Interviewer: What chemical problem does this site on the bacterial flagellar hook-associated protein FlgK pose?

Designer: An antibody Fv must cover a helical surface where methionines and other nonpolar side chains lie among polar and charged ones. All structures and binding outcomes here are computed, and none has been measured.

Interviewer: The target sequence is: MISSVNSTVSALQAYKTQMAVTSNNVANVNTEGFKKSKASLKEGNNGEVQVDVNRVNTPGHRYQELEDDKLVTKETSNVDLAEEFPQMMTTQHAYEANMKVLQAHDQILGTTLDILG

The starting Fv, our first template, is: VH: DVQLQESGPSLVKPSQTLSLTCSVTGDSITSLFWSWIRKFPGNRLEYMGFVGFTGDTNYNPSLKSRISITRDTSKNQYYLDLNSVTTEDTATYYCANLLLDYWGQGTLVTVSA VL: DIVLTQSPATLSVTPGNSVSLSCRASQSISNYLHWYQQKSHESPRLLIKYAKTLESGIPSRFSGSGSGTDFTLSINSVETEDFGMYFCQQVYIPPSTFGGGTKLEIK

Structure prediction before any mutation:
């Protein structure tokens, strides 16, 4: 029976998406005007984990800078490292916990790696 | 079940590049984030940086343009390159996962003429 | 960078007694603090994550407390295998940083 495996696989896929989103946000903390994304997890009807990725359009801080003798308005990213870095840690802990459950079902490990890959 | 093992030279001359390899078994480096940490004489630990499954990196600003962390997914290995070393880079170097619940054994690298 | 200050630098204790080790952060880090043990010629070993959560396989005589800027690692009834170095680490803002360590030694 593979229904509990499917729930674990969907959770791993969702956590991996969440980690990728936070990693991208962290990498762009200093990118002008960058708008972070947020991965929101929810439970589906069959206990599977679903993920929605949405851009967060909250403005960064505006400032002015001289470019080519013209004053232009620029904007920082809206990334908050104190929000992103801890979330990356906790999500990876959740990922590792679910991966250990999958490893206890050795006969399906190859299938789960393909799905996650 | 995850195991990490550092390999590379134990002696590097000043101004050269220190290059280390971390070999990972029991997990794929394409699934997680992987780190380098070093311990100086006198028991001071420094987190050097990490590389993720997305290819994104995050480096300690104190190492800035000197550090590069790369990976080879076909060998399940990731690497540390530290350029322009000085005697102050003498340390035991560890590879570890991001959460630091799995560590390699550590390798002492001495920077000396 | 967030500075973690550990005290005392050295703590001498007779086996069977209890101890507390301090880690103080230069700014609030909520509960994003981990504790590690490192014995001579070994790699660090994670003891406590997120200030209070005991890592799997770590004896229950170890416990963590605190939040914000002040954190404590407690060892009830110290055993001979507990001697070594103890480090705290913040995982709140990159770069992640470590405290200077506390050496726990036999009295």
């Amino acid at each position: 029976m593979i229904s509990s495996v499917n729930s674990t696989v969907s959770a791993l896929q969702a956590y991996k998406t969440q980690m990728a989103v936070t990693s991208n946000n962290v990498a762009n903390v200093n990118t002008e005007g960058f708008k972070k994304s947020k991965a929101s997890l929810k439970e589906g009807n069959n206990g599977e984990v679903q993920v929605d990725v949405n851009r967060v359009n909250t403005p960064g801080h505006r400032y002015q800078e001289l470019e080519d003798d013209k004053l232009v308005t620029k904007e920082t990213s809206n990334v908050d490292l104190a929000e992103e870095f801890p979330q990356m840690m906790t999500t990876q802990h959740a990922y590792e916990a679910n991966m250990k459950v999958l490893q206890a079902h050795d006969q399906i490990l190859g299938t789960t790696l393909d799905i996650l890959g | 079940d995850v195991q990490l093992q550092e390999s590379g030279p134990s002696l590097v001359k000043p101004s050269q590049t220190l290059s280390l390899t971390c070999s990972v078994t029991g997990d794929s480096i394409t699934s997680l984030f992987w780190s380098w940490i070093r311990k100086f004489p006198g028991n001071r630990l420094e987190y050097m940086g990490f590389v993720g499954f997305t290819g994104d990196t995050n480096y300690n600003p104190s190492l800035k343009s000197r550090i590069s962390i790369t990976r080879d997914t076909s060998k399940n290995q990731y690497y540390l390159d530290l350029n322009s070393v000085t005697t102050e880079d003498t340390a035991t170097y560890y590879c570890a996962n991001l959460l630091l619940d799995y560590w390699g054994q550590g390798t002492l690298v001495t920077v000396s003429a | 960078d967030i500075v973690l200050t550990q005290s005392p630098a050295t703590l001498s204790v007779t086996p069977g007694n209890s101890v507390s080790l301090s880690c103080r952060a230069s700014q609030s880090i909520s509960n994003y603090l981990h504790w590690y043990q490192q014995k001579s010629h070994e790699s660090p070993r994670l003891l406590i994550k997120y200030a209070k959560t005991l890592e799997s396989g770590i004896p229950s005589r170890f416990s963590g407390s605190g939040s914000g800027t002040d954190f404590t690692l407690s060892i009830n009834s110290v055993e001979t295998e507990d001697f070594g170095m103890y480090f705290c680490q913040q995982v709140y803002i990159p770069p992640s940083t470590f405290g200077g360590g506390t050496k726990l030694e036999i009295k």

Designer: Numbering is sequential along each chain. Binder residues are marked VH or VL, and unmarked ones belong to the target.

Interviewer: Are VH phenylalanine 33 to isoleucine and VH aspartate 56 to serine likely to hurt the interaction?

Designer: Yes, badly, the prediction says. In the template, VH Phe33 in CDR-H1 lies against Met19, Ser23 and Met88, and VH Asp56 in CDR-H2 hydrogen-bonds to Ser23. Smaller side chains may fall short, but the variant has no reliable placement to inspect.

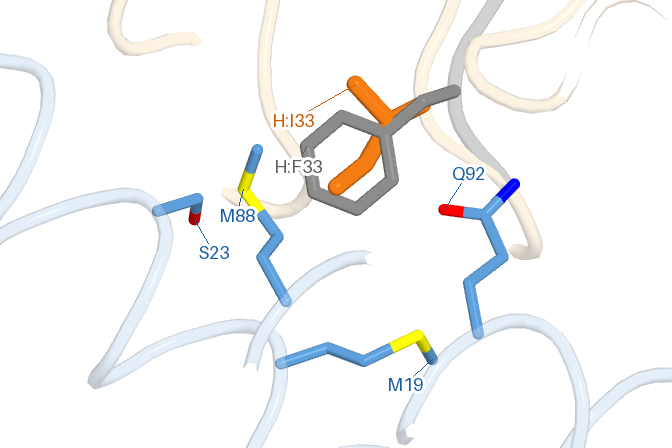
VH phenylalanine 33 to isoleucine near Met19, Ser23 and Met88, with the old side chain gray, the new orange and the target blue. These views use one predicted model apiece and draw its polar contacts as dashes; some don't hold up in repeat predictions, and the text doesn't count them.

Interviewer: Tell me whether VH leucine 99 to methionine with VL tyrosine 92 to glutamine affects binding.

Designer: It seems to: predicted binding weakens sharply. VH Leu99 in CDR-H3 normally meets Met89, Gln92 and His93, while VL Tyr92 in CDR-L3 covers Ala82 and Pro86. Flexible replacements may fit less snugly, though their positions are uncertain.

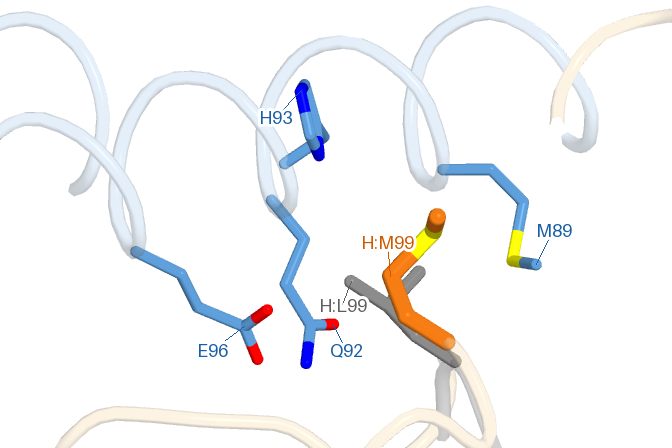
VH leucine 99 to methionine near Met89, Gln92 and His93.

Interviewer: Should VH serine 31 to threonine with VH phenylalanine 33 to tyrosine enhance or reduce affinity?

Designer: It is expected to reduce it greatly. VH Thr31, like the serine, only grazes the target. VH Tyr33 hydrogen-bonds to Ser23 and the Met19 backbone but leaves Met88, and VH Thr30 loses its backbone bond to Lys16. The hydroxyl may shift a well-seated ring.

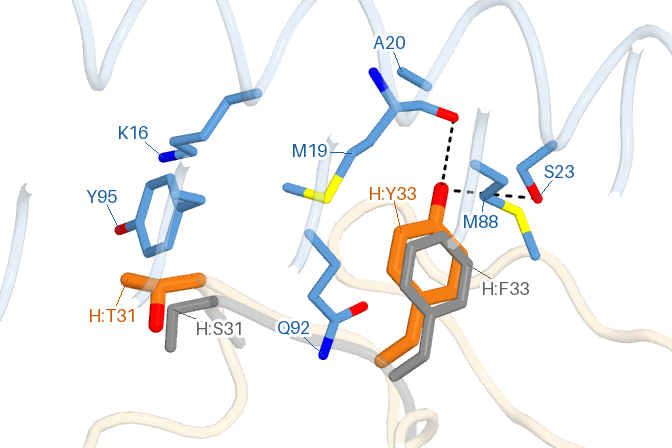
VH phenylalanine 33 to tyrosine and VH serine 31 to threonine near Lys16, Met19, Ser23 and Met88.

Interviewer: Will VH serine 31 to arginine, VH aspartate 101 to arginine and VL tyrosine 50 to asparagine engage the target more strongly?

Designer: No, less strongly in the model. VH Arg101 turns a like-charge encounter with Glu96 into a salt bridge, and VH Arg31 makes only glancing contact. But VL Asn50 gives up the tyrosine's packing and hydrogen bonds around Met89, Thr90 and His93, which may outweigh the charge gain.

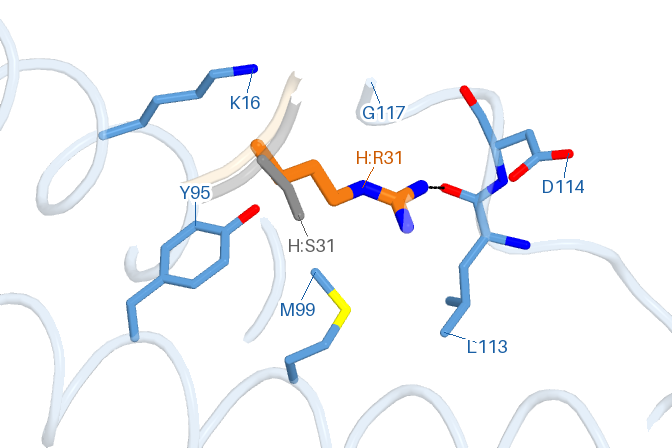
VH serine 31 to arginine near Lys16, Tyr95 and Met99.

Interviewer: Do VH leucine 32 to lysine, VH leucine 98 to isoleucine and VL tyrosine 32 to valine bring a gain of affinity?

Designer: No, predicted affinity drops steeply. VH Leu32 ordinarily rests on Gln92 and Tyr95, VH Leu98 on Met88, Met89 and Gln92, and VL Tyr32 on Pro86. Added charge, altered branching or a lost ring could each spoil that fit, and no dependable structure emerges.

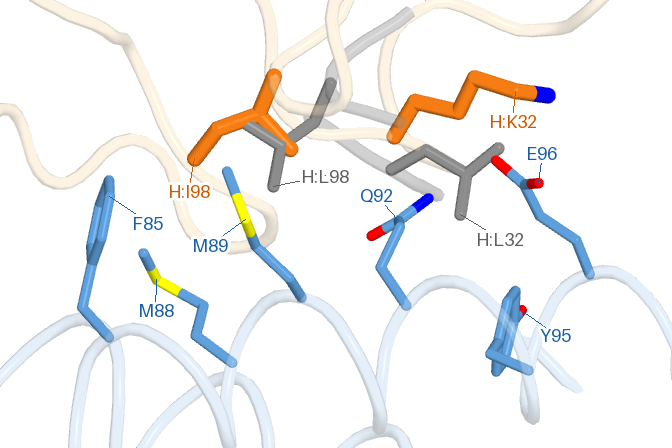
VH leucine 98 to isoleucine and VH leucine 32 to lysine near Met88, Met89, Gln92 and Tyr95.

Interviewer: Are VH phenylalanine 53 to isoleucine and VH leucine 99 to asparagine likely to hurt?

Designer: Yes, the computed loss is large. VH Ile53 keeps Met19 and Ala20 but loses the ring's contact with Lys16. VH Asn99 keeps the leucine's neighbors and adds hydrogen bonds to His93 and the Met89 backbone. Burying an amide costs it bonds to water, so those additions may buy little.

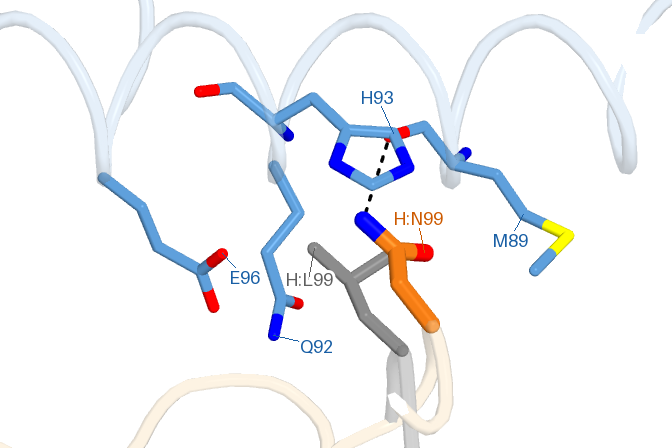
VH leucine 99 to asparagine near Met89, Gln92 and His93.

Interviewer: Tell me whether VH aspartate 56 to alanine, VH leucine 99 to methionine and VL isoleucine 93 to leucine affect binding.

Designer: They seem to: modelled binding is far weaker. Alanine cannot make the aspartate's bond to Ser23, and the other edits reshape side chains that touch Met89 and Ala82, respectively. The complex is too uncertain to assign blame.

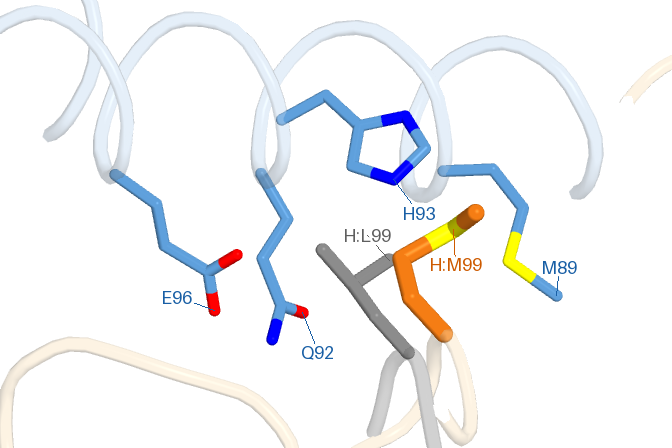
VH leucine 99 to methionine beside Met89, Gln92, His93 and Glu96.

Interviewer: Is VH phenylalanine 53 to leucine with VH leucine 98 to isoleucine enhancing or reducing?

Designer: Strongly reducing, by prediction, with no trustworthy binding arrangement. Both positions stay hydrophobic, so shape may matter: a flat ring across Lys16, Met19 and Ala20, and leucine's branching against Met88 and Met89.

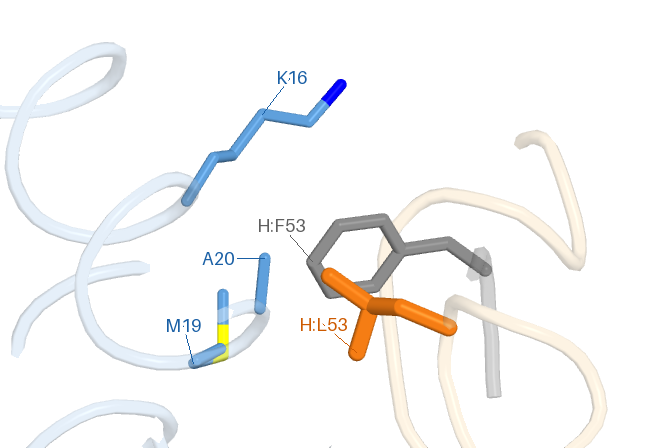
VH phenylalanine 53 to leucine near Lys16, Met19 and Ala20.

Interviewer: Will VH threonine 30 to proline with VH phenylalanine 53 to isoleucine grip more strongly?

Designer: No, much less strongly, as modelled. VH Pro30 touches Met99 in place of the backbone bond to Lys16, and VH Ile53 keeps Lys16 but leaves Met19 and Ala20. Isoleucine again seems too small to span the patch.

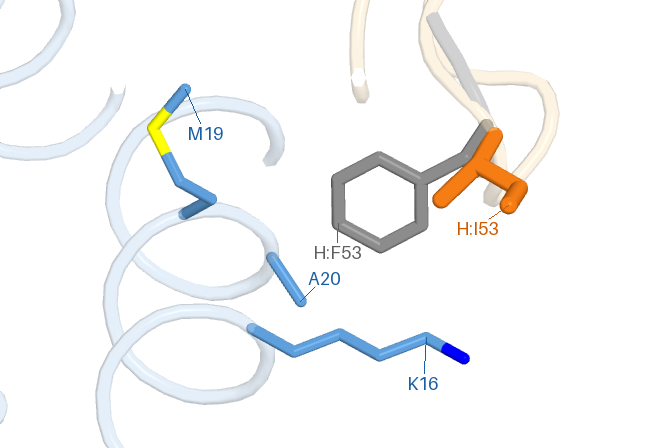
VH phenylalanine 53 to isoleucine near Lys16, Met19 and Ala20.

Interviewer: Do VH threonine 30 to arginine, VL isoleucine 93 to threonine and VL proline 94 to leucine bring a gain of affinity?

Designer: Yes, predicted affinity improves, and this variant becomes the template. VH Arg30 trades the Lys16 bond for hydrogen bonds to Gln92 and Gln103, lying along Met99 and Lys100 despite the like charge. VL Thr93 still touches Ala82 and now bonds to its backbone. VL Leu94 adds Val26 to the proline's Leu81 and Phe85. Any of these could contribute.

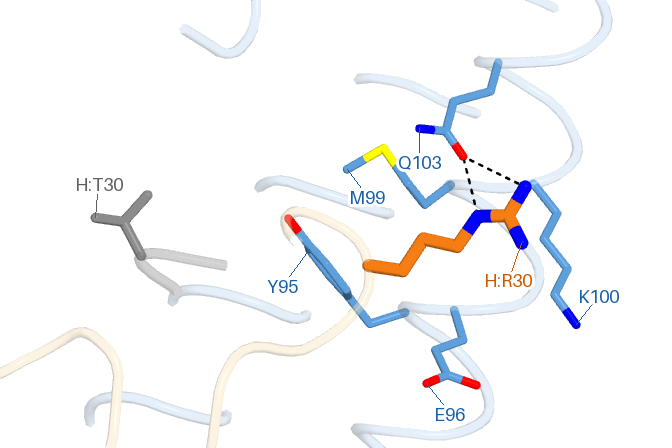
VH threonine 30 to arginine near Met99, Lys100 and Gln103, with the old binder laid onto the new pose.

Interviewer: Are VH arginine 30 to threonine, VH phenylalanine 53 to valine and VH tyrosine 102 to arginine likely to hurt?

Designer: Yes, they are predicted to. VH Thr30 gives up the arginine's contacts and merely brushes Lys16, which VH Val53 no longer reaches. VH Arg102 finds no lasting partner where tyrosine skimmed Glu96. This fits a useful role for VH Arg30 without isolating it.

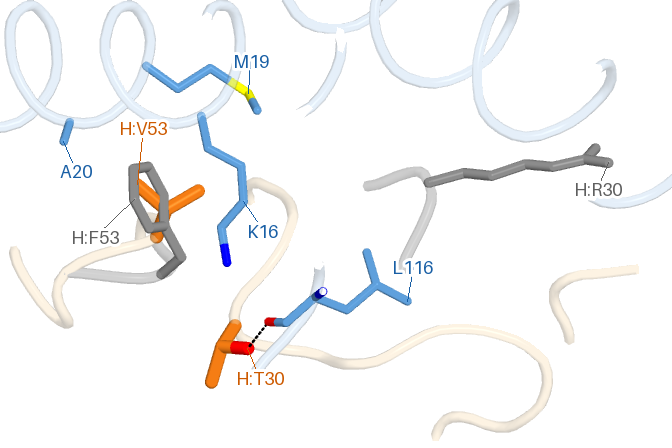
VH arginine 30 to threonine and VH phenylalanine 53 to valine near Lys16, Met19 and Ala20, with the old binder laid onto the new pose.

Interviewer: Tell me whether VH isoleucine 29 to leucine with VL tyrosine 92 to phenylalanine affects binding.

Designer: It seems to: predicted binding improves, so both edits enter the template. VH Leu29 still meets Met99 and VL Phe92 still meets Ala82. Elsewhere VH Leu98 regains Gln92, while contacts with Lys16 and His93 drop away. These shifts don't clearly explain the gain.

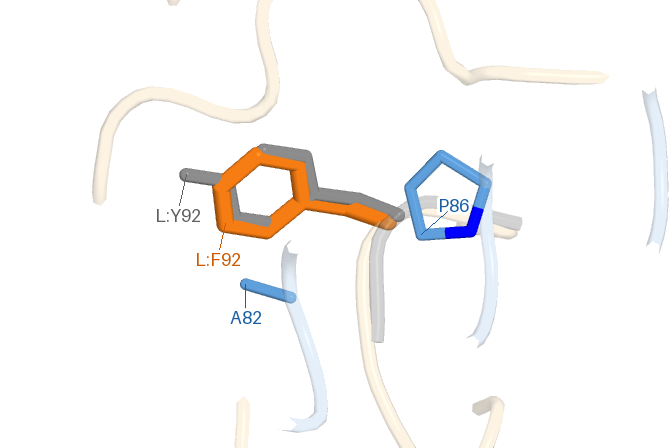
VL tyrosine 92 to phenylalanine near Ala82 and Pro86.

Interviewer: Should VH glycine 52 to leucine, VH leucine 98 to phenylalanine and VL tyrosine 32 to asparagine enhance or reduce affinity?

Designer: They are expected to reduce it severely. VH Gly52 has no stable target contact, and leucine may crowd its loop. A ring may overfill the space by Met88 and Met89, while asparagine offers Pro86 less surface. Without a credible complex, these remain guesses.

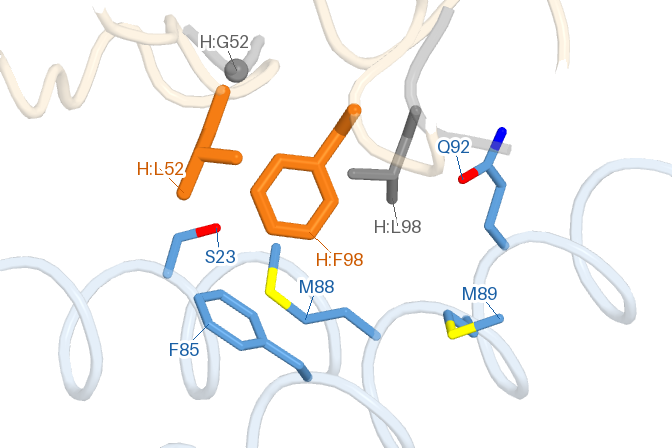
VH leucine 98 to phenylalanine and VH glycine 52 to leucine near Ser23, Met88 and Met89.

Interviewer: Will VH phenylalanine 33 to alanine with VH leucine 98 to phenylalanine engage more strongly?

Designer: No, far less strongly in the prediction. Both original side chains touch Met88, but moving the bulk from one position to the other apparently doesn't preserve the fit. The new contacts can't be reliably placed.

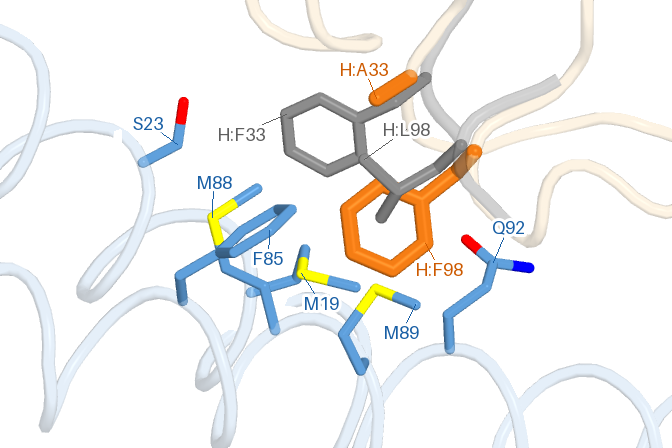
VH leucine 98 to phenylalanine and VH phenylalanine 33 to alanine near Met19, Met88 and Met89, with the variant laid onto the earlier design's pose.

Interviewer: Do VH leucine 29 to histidine, VH leucine 32 to tyrosine and VL phenylalanine 92 to tyrosine bring a gain of affinity?

Designer: No, computed affinity falls a long way. VH His29 hardly reaches Met99, and VH Arg30 loses it too. VH Tyr32 adds hydrogen bonds to Tyr95 and the Leu116 backbone but drops the backbone bond to Gln92. VL Tyr92 keeps Ala82. Loosening CDR-H1 from Met99 may be the main cost.

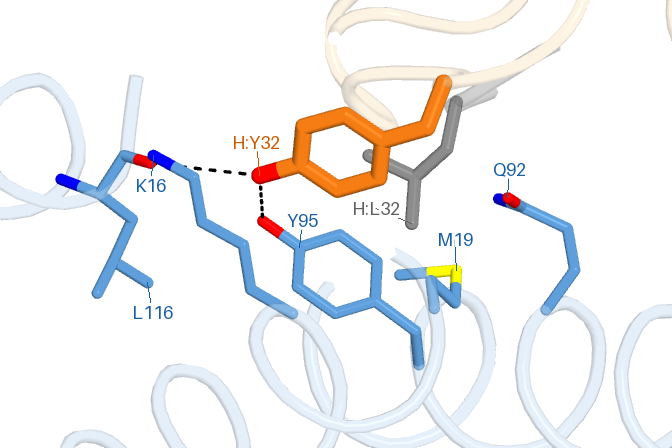
VH leucine 32 to tyrosine near Lys16, Met19, Gln92, Tyr95 and Leu116.

Interviewer: Which design is best overall?

Designer: The template carrying VH Leu29, VH Arg30, VL Phe92, VL Thr93 and VL Leu94. It is predicted to bind far better than the start, with a confidently modelled interface.

Its sequence is: VH: DVQLQESGPSLVKPSQTLSLTCSVTGDSLRSLFWSWIRKFPGNRLEYMGFVGFTGDTNYNPSLKSRISITRDTSKNQYYLDLNSVTTEDTATYYCANLLLDYWGQGTLVTVSA VL: DIVLTQSPATLSVTPGNSVSLSCRASQSISNYLHWYQQKSHESPRLLIKYAKTLESGIPSRFSGSGSGTDFTLSINSVETEDFGMYFCQQVFTLPSTFGGGTKLEIK

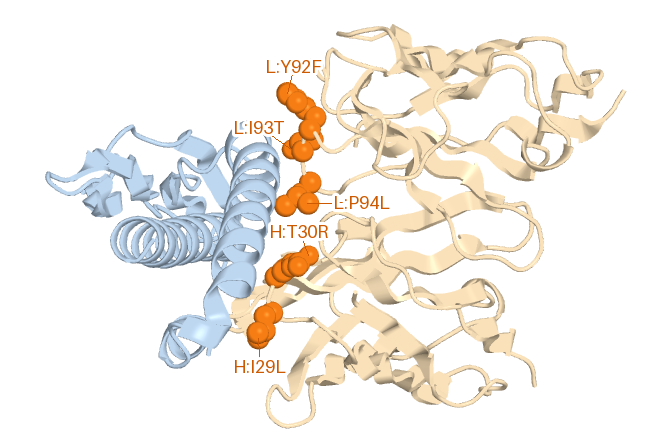
The whole final complex, with the target pale blue, the binder pale orange and side chains that differ from the start as orange spheres.

Interviewer: What does this target want from a binder?

Designer: The predictions favor a closely fitted nonpolar center: VH Phe33 and VH Phe53 around Met19, VH Leu98 and VH Leu99 around Met89, and VH Leu32 against Tyr95. Around it they favor keeping VH Asp56 at Ser23, VL Tyr50 at His93 and VL Tyr32 at Pro86.

At the edges they favor VH Leu29 and the long, hydrogen-bonding VH Arg30 near Met99 and Gln103, with VL Phe92 and VL Thr93 at Ala82 and VL Leu94 reaching Val26.

They argue against shrinking the central rings, reshaping the central leucines, or trading nonpolar fit for extra hydrogen bonds. Because the edits come in groups, each single-position preference remains an inference.